Designing an antibody Fv against a pyridoxamine 5'-phosphate oxidase family protein

This site asks a binder to cover exposed aromatic rings, prolines and a methionine while also accommodating the arginines beside them, whose charges need water or a polar partner. The target is a pyridoxamine 5'-phosphate oxidase family protein from Actinomycetes, and the binder is an antibody Fv with a heavy and a light chain. All structures and outcomes here come from computation, not from experiment.

Target sequence: MRSTTYCNLVTTGPAGPTARLVQPFPADDELVVHLGTDPTSRKARQIRADDNVLLVYQRDRDRACVVAYCRARIQEDPATARRYFMPSWRAFWPDGPGDDFVVIRCEPYALEIWDARRGITPPPFGRRCARLEYRDDGVWELDDV

Starting design: VH: EVKLLESGPGLVQPSQTLSLTCTVSGFSLSDAGVSWVRQPPGKGLEWIAAIFLKDATLYNSALKSRLSINRDTSKSQVFLKMNSLQTEDTAIYFCTRIDPFDAFAYWGPGTMVTVSS VL: DIQMTQSPPSLSASLGDKVTITCQASQDIFFFVAWYQQKPGKAPRQLIRYGNNLMLGTPSRFSGSGSGRDFSFSISNVASEDIASYYCLQFQDTYTFGAGTKLEIK

Here is the predicted structure of the unmutated complex.
Amino acid sequence: MRSTTYCNLVTTGPAGPTARLVQPFPADDELVVHLGTDPTSRKARQIRADDNVLLVYQRDRDRACVVAYCRARIQEDPATARRYFMPSWRAFWPDGPGDDFVVIRCEPYALEIWDARRGITPPPFGRRCARLEYRDDGVWELDDV
Amino acid sequence: EVKLLESGPGLVQPSQTLSLTCTVSGFSLSDAGVSWVRQPPGKGLEWIAAIFLKDATLYNSALKSRLSINRDTSKSQVFLKMNSLQTEDTAIYFCTRIDPFDAFAYWGPGTMVTVSS
Amino acid sequence: DIQMTQSPPSLSASLGDKVTITCQASQDIFFFVAWYQQKPGKAPRQLIRYGNNLMLGTPSRFSGSGSGRDFSFSISNVASEDIASYYCLQFQDTYTFGAGTKLEIK
Repeated sequence: MRSTTYCNLVTTGPAGPTARLVQPFPADDELVVHLGTDPTSRKARQIRADDNVLLVYQRDRDRACVVAYCRARIQEDPATARRYFMPSWRAFWPDGPGDDFVVIRCEPYALEIWDARRGITPPPFGRRCARLEYRDDGVWELDDV
Repeated sequence: EVKLLESGPGLVQPSQTLSLTCTVSGFSLSDAGVSWVRQPPGKGLEWIAAIFLKDATLYNSALKSRLSINRDTSKSQVFLKMNSLQTEDTAIYFCTRIDPFDAFAYWGPGTMVTVSS
Repeated sequence: DIQMTQSPPSLSASLGDKVTITCQASQDIFFFVAWYQQKPGKAPRQLIRYGNNLMLGTPSRFSGSGSGRDFSFSISNVASEDIASYYCLQFQDTYTFGAGTKLEIK
């Protein structure tokens, strides 16, 4: 999550899941992920209707994948928009962050990890995935499977 | 392979206009922005100006009234002009590439500009 | 405009030491700090982005930390190839470099 600049954001629509490539900021120390978007986008509308999303980080070269199960929240306040707005984003938002820019905050509650270089793959077609869940006391716990 | 190369006049006189060109290769100006950074001899780095996709521009506020940054995407070139040169503008001038989610990750070797009578 | 106050302006270290450089922003810039190494006569090289994110090819003995206004950059196990000047850069609102820190080996 911290070394990868691209991931797929999966949201839920009326006809099932939809996905698109996004470039989020690196996860923080609590693994919370932020990304900027257009508030009128399909992903933004779908998140308002259903806040369960996936962030899928895949690096084929390393044969590694992380799926983060998140609650997503669109942050509407202008101070948050200004905090996360980078100068280079004026290519897409020429006047800076306005009504056409919002931040999505993704808070993970579970992680599923495949990492072939570390032997973390699922059976029966490969090695196991590892599943971590965020407990109410603020500690990540590996699940017994 | 990403490359940036600065070119300019080397020696200019006070009150004249500096014109610098950054020629890029290994990427398209349609995909990344370019910035100019200068360094006076023996001193630190100073950001000057940037041009991004769709010709959006930013300038160092202290220098803005003297600066113009432009580009020609078809020639893979970015141009910096600085009016009303002073001897304090003597520096090495670098161009850099700006990725949309990063700072200045790729640098040219720099070109020396001396402002002297 | 955002100012970046970098200290110290110079450091002397022995091989194998740990050194720490600080930058303070004039306002909250969250994690929008990059760190650069510049060897004499060369263009700067970016080592770190977002305060603590190592660029590809940056040795693990380099590290960054901080958020908000106070940022640190450290080199553990200093080597002779680390002789350089080091700069912080804020990139939240326009771009501002710190004044730099020259590292020398005694």

Numbering is sequential along each chain and follows no antibody scheme. Binder residues are marked heavy or light, and unmarked numbered residues are the target's. At the start, light-chain aromatics cover Phe25, Pro26, Tyr84, Met86 and Pro87, and light Asp28 forms a salt bridge with Arg83. The heavy chain meets Gln23 and the helix from Pro87 to Ala91. Each variant is built on the best design so far.

1. The binder bearing heavy phenylalanine 101 to asparagine and light phenylalanine 91 to tyrosine is predicted to stick to the target about as well as the starting design. Heavy Asn101 trades ring packing against Trp89 for hydrogen bonds to Thr5 and Gln23, while the light-chain ring moves from Met86 to Pro87. Light Asp93 gains a salt bridge to Arg90, but the heavy chain loses some contact with the helix. Gains and losses seem to cancel, and neither substitution is kept.

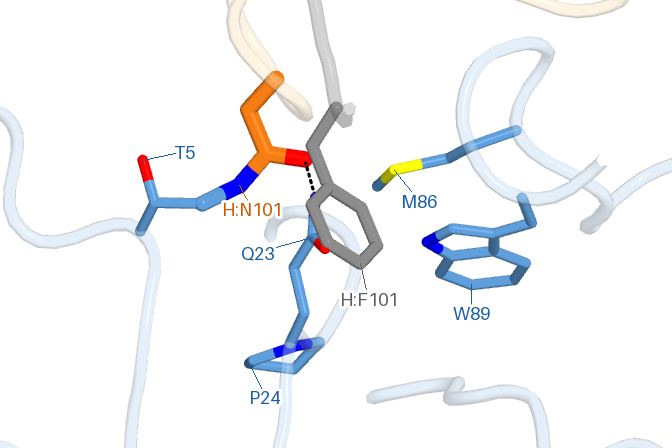
Heavy phenylalanine 101 to asparagine, with the old side chain gray, the new one orange, and target residues including Thr5, Gln23 and Trp89 blue. The close-ups each come from a single predicted structure, whose polar contacts are dashed; only those that persist from model to model count as bonds in the text.

2. Heavy phenylalanine 52 to threonine with heavy phenylalanine 101 to histidine is expected to weaken binding greatly. The original rings lie against Pro87 and Ser88, and against Gln23 and Trp89, respectively. The variant cannot be placed reliably on the target, so its contacts are unknown. Threonine may be too small to cover the proline, though the histidine could also contribute. The starting design stays.

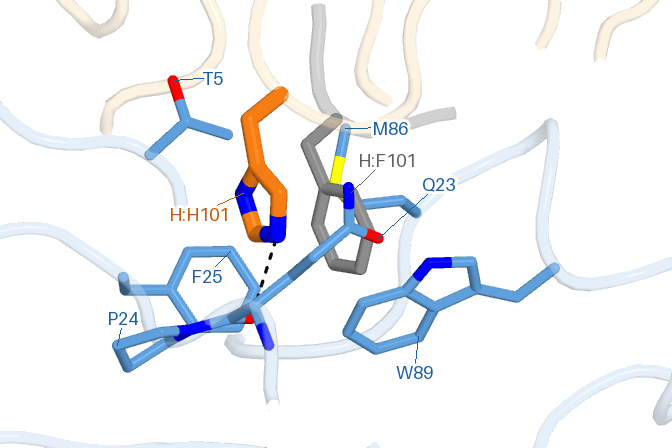
Heavy phenylalanine 101 to histidine, with target Gln23, Phe25, Met86 and Trp89.

3. With light phenylalanine 30 to tyrosine and light glutamine 92 to glutamate, predicted binding is severely impaired. Light Phe30 normally rests on Arg83 and Tyr84, and light Gln92 hydrogen bonds to the Arg83 backbone. No trustworthy arrangement emerges for the variant, which is dropped. An acid might seem suited to an arginine-rich patch, but charged glutamate cannot donate a hydrogen bond to a backbone carbonyl, which may be the difficulty.

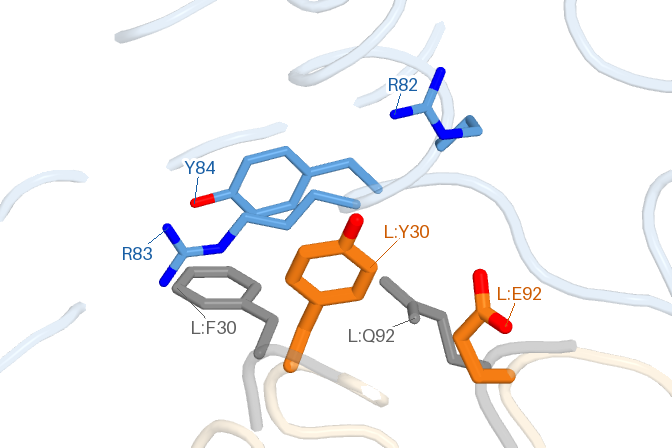
Light glutamine 92 to glutamate and light phenylalanine 30 to tyrosine, with target Arg82, Arg83 and Tyr84.

4. Light glutamine 92 to arginine with light tyrosine 95 to histidine leaves the modelled hold on the target about as it was. The arginine, a long hydrogen-bond donor, reaches the backbone of Arg82 and Phe85 as well as Arg83. The smaller histidine gives up the tyrosine's contact with Pro87, and heavy-chain contacts with Pro87, Ser88 and Arg90 also go. These losses plausibly offset the added bonds, and the pair is not carried forward.

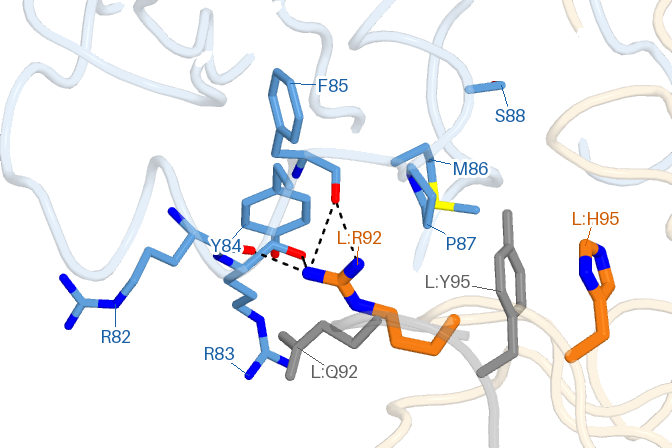
Light glutamine 92 to arginine and light tyrosine 95 to histidine, with target Arg82, Arg83, Phe85 and Pro87.

5. The variant carrying light phenylalanine 30 to glutamate and light arginine 49 to serine is predicted to bind about as well as the best design so far. Light Glu30 loses Tyr84 but stays against Arg83 and forms a salt bridge with it, apparently a fair exchange. Light position 49, in the framework, only grazes the target, at Thr5 before and Ser3 after. Neither substitution is retained.

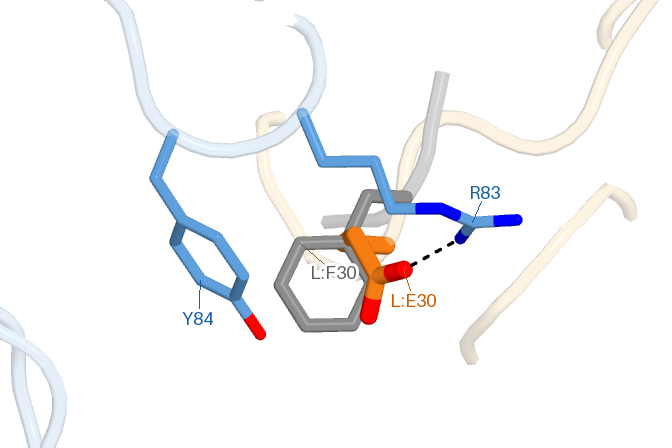
Light phenylalanine 30 to glutamate, with target Arg83 and Tyr84.

6. Heavy leucine 58 to arginine with light phenylalanine 31 to glycine is expected to weaken binding. The leucine lies against Pro87 and Arg90, and the phenylalanine against Phe25. The new complex is too uncertain to read. Repulsion from Arg90 is one possible cost, and another is that glycine removes a ring and makes its loop more flexible. The variant is set aside.

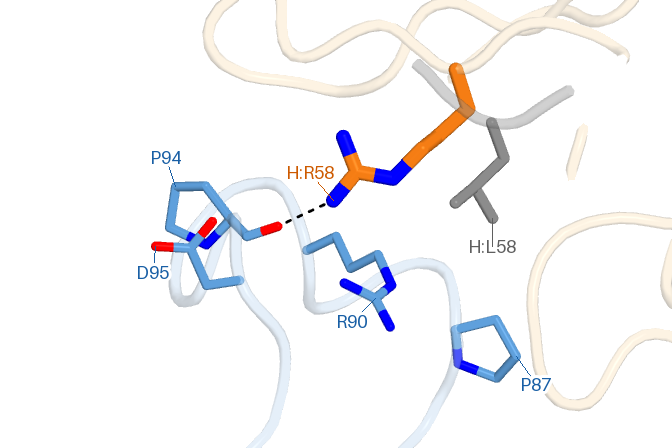
Heavy leucine 58 to arginine, with target Pro87, Arg90, Pro94 and Asp95.

7. Under heavy lysine 54 to tryptophan and light glutamine 92 to glutamate, computed binding is impaired. The lysine only brushes Ala91, whereas the glutamine bonds to the Arg83 backbone. The variant has no dependable bound position and is not kept. A second setback involving light Glu92 casts suspicion on it, although the bulky tryptophan cannot be cleared.

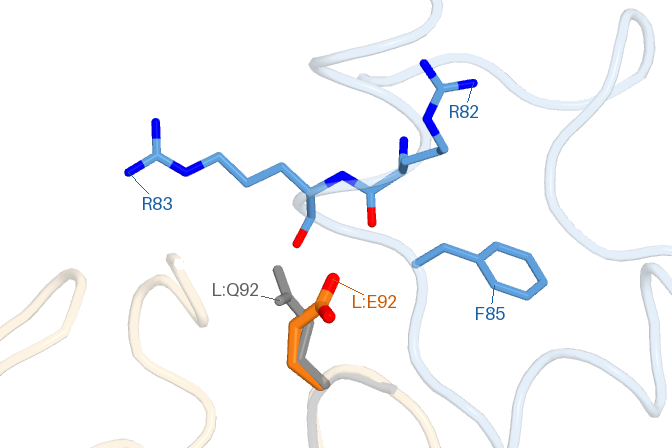
Light glutamine 92 to glutamate, with the variant laid onto the earlier design's pose beside target Arg82, Arg83 and Phe85.

8. Heavy aspartate 102 to tryptophan with light tyrosine 50 to tryptophan leaves the predicted grip much as it was. Light Trp50 covers Phe25 and Pro26 as the tyrosine does, and heavy position 102 stays marginal, skimming Thr5 and Pro26 instead of Met86. Its loop gains packing at Gln23 and Pro24 but loses backbone hydrogen bonds to Ser88 and Trp89, and light Phe31 leaves Phe25. The added bulk seems only to redistribute contacts, and the starting design stays.

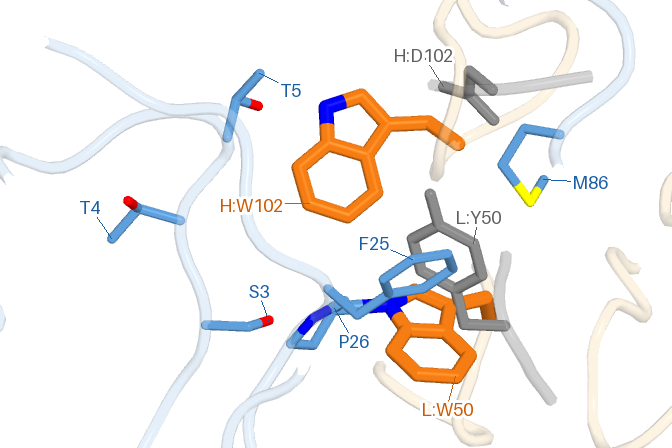
Light tyrosine 50 to tryptophan and heavy aspartate 102 to tryptophan, with target Thr5, Phe25, Pro26 and Met86.

9. The binder with heavy phenylalanine 52 to tyrosine and light phenylalanine 30 to tyrosine is predicted to stick about as well as the best design so far. Both rings keep their partners, and light Tyr30 adds a hydrogen bond to Tyr84. Light Gln92 gains a bond to the Arg82 backbone, while contacts elsewhere with Phe25, Trp89 and Arg90 lapse. The pair is not kept, but tolerance of light Tyr30 here points to the glutamate as the likelier problem in variant 3.

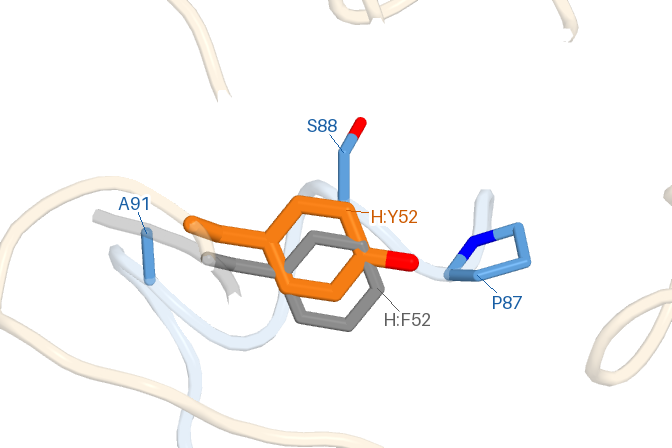
Heavy phenylalanine 52 to tyrosine, with target Pro87, Ser88 and Ala91.

10. Heavy phenylalanine 52 to serine with heavy leucine 53 to methionine is expected to weaken binding. The original neighbours in CDR-H2 cover Pro87, Ser88 and Ala91, and their replacements cannot be located with confidence. As in variant 2, a small polar side chain may be a poor substitute for a ring against proline, though the methionine's part is unresolved. Both are discarded.

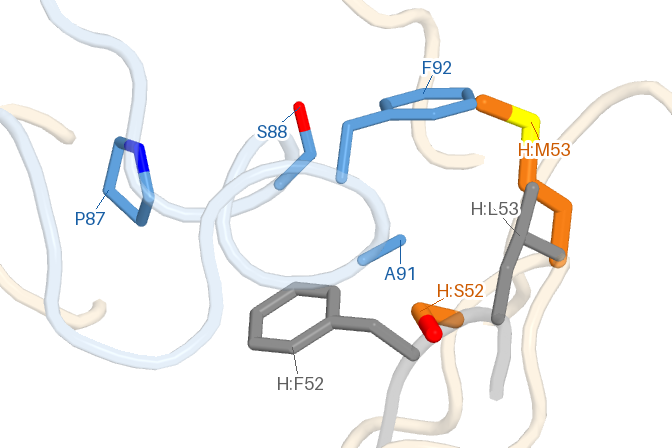
Heavy phenylalanine 52 to serine and heavy leucine 53 to methionine, with target Pro87, Ser88, Ala91 and Phe92.

11. With heavy aspartate 99 to glycine and heavy phenylalanine 101 to asparagine, predicted binding is roughly preserved. The glycine loses the aspartate's faint contact with Ser88, and the asparagine only skims Gln23 and Met86 in place of the ring's packing at Gln23 and Trp89. Heavy Pro100 loses its backbone hydrogen bonds, while light Asn53 gains one to the Arg2 backbone. The contacts do not explain why this costs so little. The starting design remains the best so far.

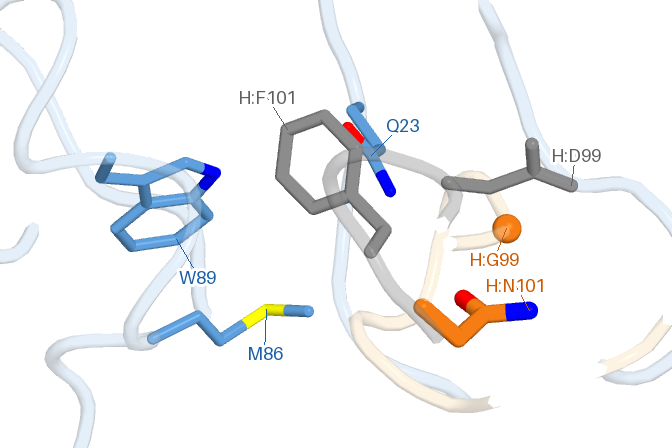
Heavy phenylalanine 101 to asparagine and heavy aspartate 99 to glycine, with target Gln23, Met86 and Trp89.

12. Heavy phenylalanine 101 to isoleucine with light tyrosine 50 to phenylalanine leaves the predicted hold tighter than that of the best design so far. Heavy Ile101 keeps Gln23 and Trp89 and adds Thr5 and Phe25, suggesting that a branched side chain fits here more closely than a flat ring. Light Phe50 still covers Phe25 and Pro26 without the hydroxyl. Heavy Pro100 now meets Gln23 and light Arg49 bonds to the Arg2 backbone, while heavy-chain packing at Arg90 is lost. The credit cannot be divided, and both substitutions are carried forward.

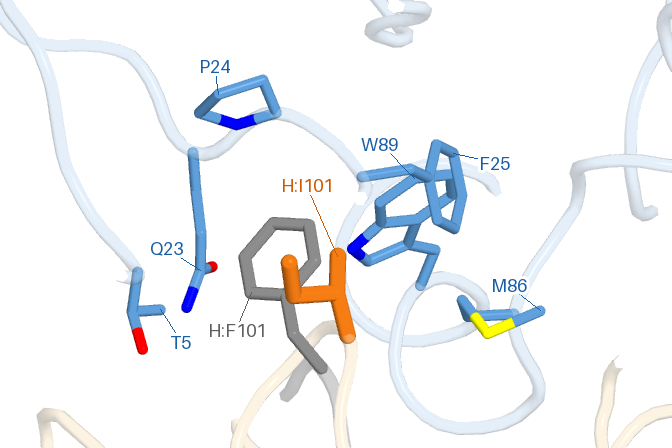
Heavy phenylalanine 101 to isoleucine, with target Thr5, Gln23, Phe25 and Trp89.

13. The binder that adds light phenylalanine 30 to asparagine and light asparagine 53 to threonine is predicted to stick better than variant 12. Light Asn30 gives up Tyr84 but stays against Arg83 and hydrogen bonds to both its side chain and its backbone, as suits an amide that can donate and accept. Light Phe31 takes over the Tyr84 contact, and light Gln92 adds a bond to the Arg82 backbone. Light position 53 shifts from Pro26 to Arg2. Either substitution may supply the gain, and both are kept.

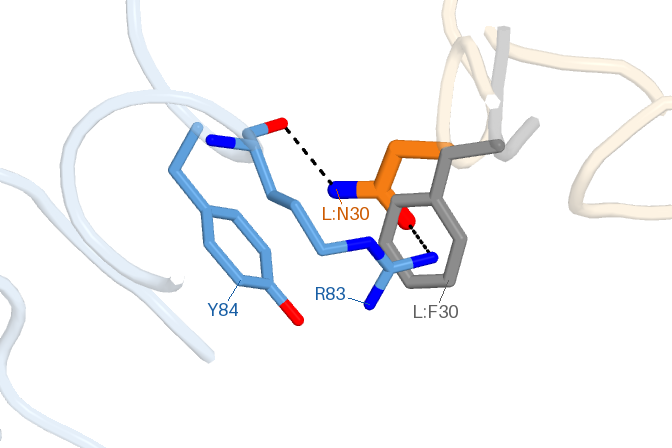
Light phenylalanine 30 to asparagine, with target Arg83 and Tyr84.

14. Heavy leucine 58 to tyrosine with light phenylalanine 31 to isoleucine is expected to weaken binding sharply relative to variant 13. The tyrosine lies against Arg90 instead of Pro87, and the isoleucine loses Phe25 and Tyr84, scarcely reaching Pro26. A new hydrogen bond from light Arg49 to Thr5 evidently does not compensate. Lost aromatic packing is a plausible cause, but these positions change together here as in variant 6, so neither is isolated. The pair is dropped.

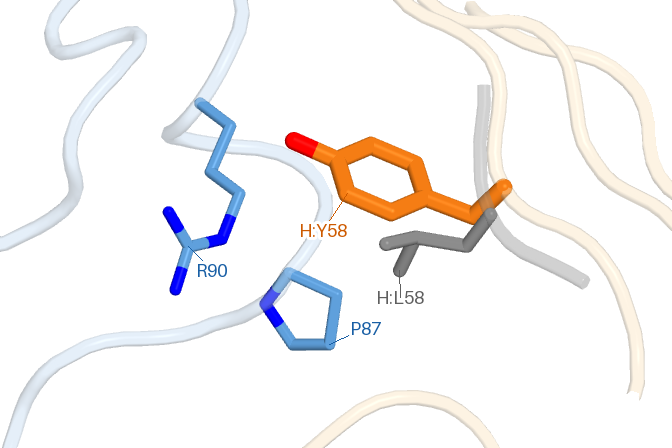
Heavy leucine 58 to tyrosine, with target Pro87 and Arg90.

15. Under heavy phenylalanine 52 to tryptophan and light asparagine 30 to threonine, modelled binding is badly impaired. The replaced residues supply packing at Pro87 and Ser88 and hydrogen bonds to Arg83, and no reliable structure shows what succeeds them. Tryptophan may be too large for its place on the helix, or threonine may fail to reproduce the amide's bonds. Variant 13 stays.

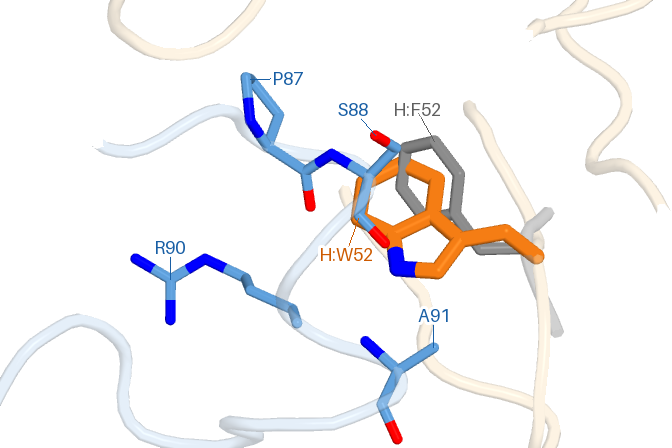
Heavy phenylalanine 52 to tryptophan, with target Pro87, Ser88, Arg90 and Ala91.

16. Heavy isoleucine 101 to glutamine with light arginine 49 to glutamine leaves the computed hold about as it was. In the best design so far, the isoleucine touches Gln23, Pro24, Phe25 and Met86. Its replacement lies against Thr5 and Gln23 and hydrogen bonds to the Pro24 backbone, so polar contact may stand in for nonpolar packing here. Light position 49 loses its glancing contacts with Arg2, Ser3 and Thr5, and heavy Pro100 its bond to Trp89. Neither substitution is adopted.

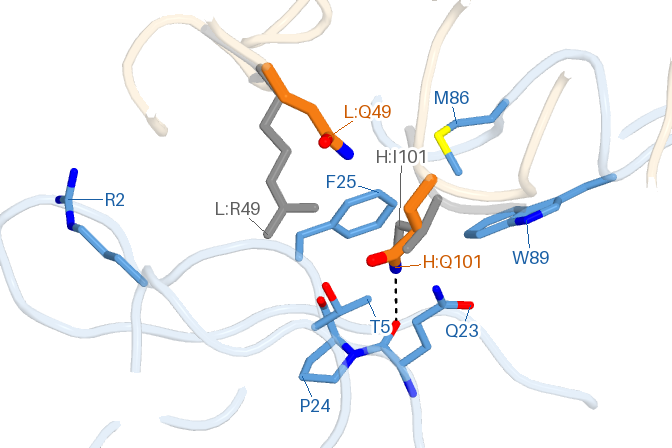
Heavy isoleucine 101 to glutamine and light arginine 49 to glutamine, with target Arg2, Thr5, Gln23, Pro24 and Phe25.

The best design overall is variant 13, carrying heavy Ile101 and light Asn30, Phe50 and Thr53. It is predicted to bind far better than the start, with moderate confidence in the modelled interface.

Final design: VH: EVKLLESGPGLVQPSQTLSLTCTVSGFSLSDAGVSWVRQPPGKGLEWIAAIFLKDATLYNSALKSRLSINRDTSKSQVFLKMNSLQTEDTAIYFCTRIDPIDAFAYWGPGTMVTVSS VL: DIQMTQSPPSLSASLGDKVTITCQASQDINFFVAWYQQKPGKAPRQLIRFGNTLMLGTPSRFSGSGSGRDFSFSISNVASEDIASYYCLQFQDTYTFGAGTKLEIK

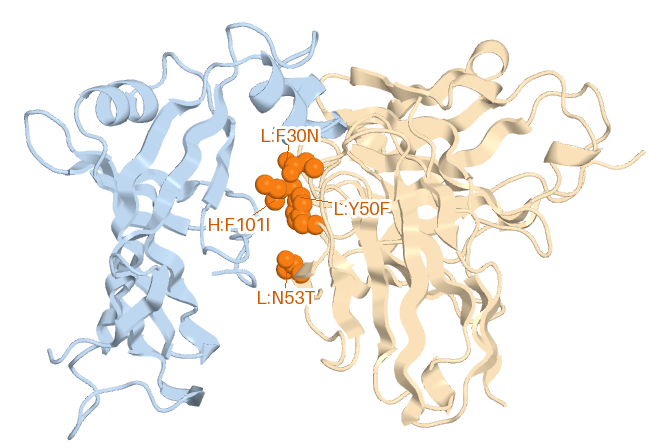
The whole final complex, with the target pale blue, the binder pale orange, and side chains that differ from the start as orange spheres.

For this target, the predictions favor aromatic cover over the nonpolar residues and hydrogen-bonding groups beside the arginines. In the light chain, Phe31, Phe32, Phe50 and Phe91 together cover target Phe25, Pro26, Tyr84 and Met86. Target Pro87 is met by heavy Phe52, heavy Leu58 and light Tyr95, and the heavy Pro100 backbone bonds to Ser88 and Trp89. Heavy position 52 appears to want phenylalanine or tyrosine. Heavy position 101 is more permissive: the best design has isoleucine, and a variant with glutamine does about as well. Around Arg83, the favored set is an acid at light position 28, a small amide at light position 30 and a hydrogen-bond donor at light position 92.

The predictions disfavor variants with a small polar residue or tryptophan at heavy position 52, with glutamate at light position 92, or with light Phe31 and heavy Leu58 replaced together. Because every variant changes two residues, each preference for a single position remains an inference.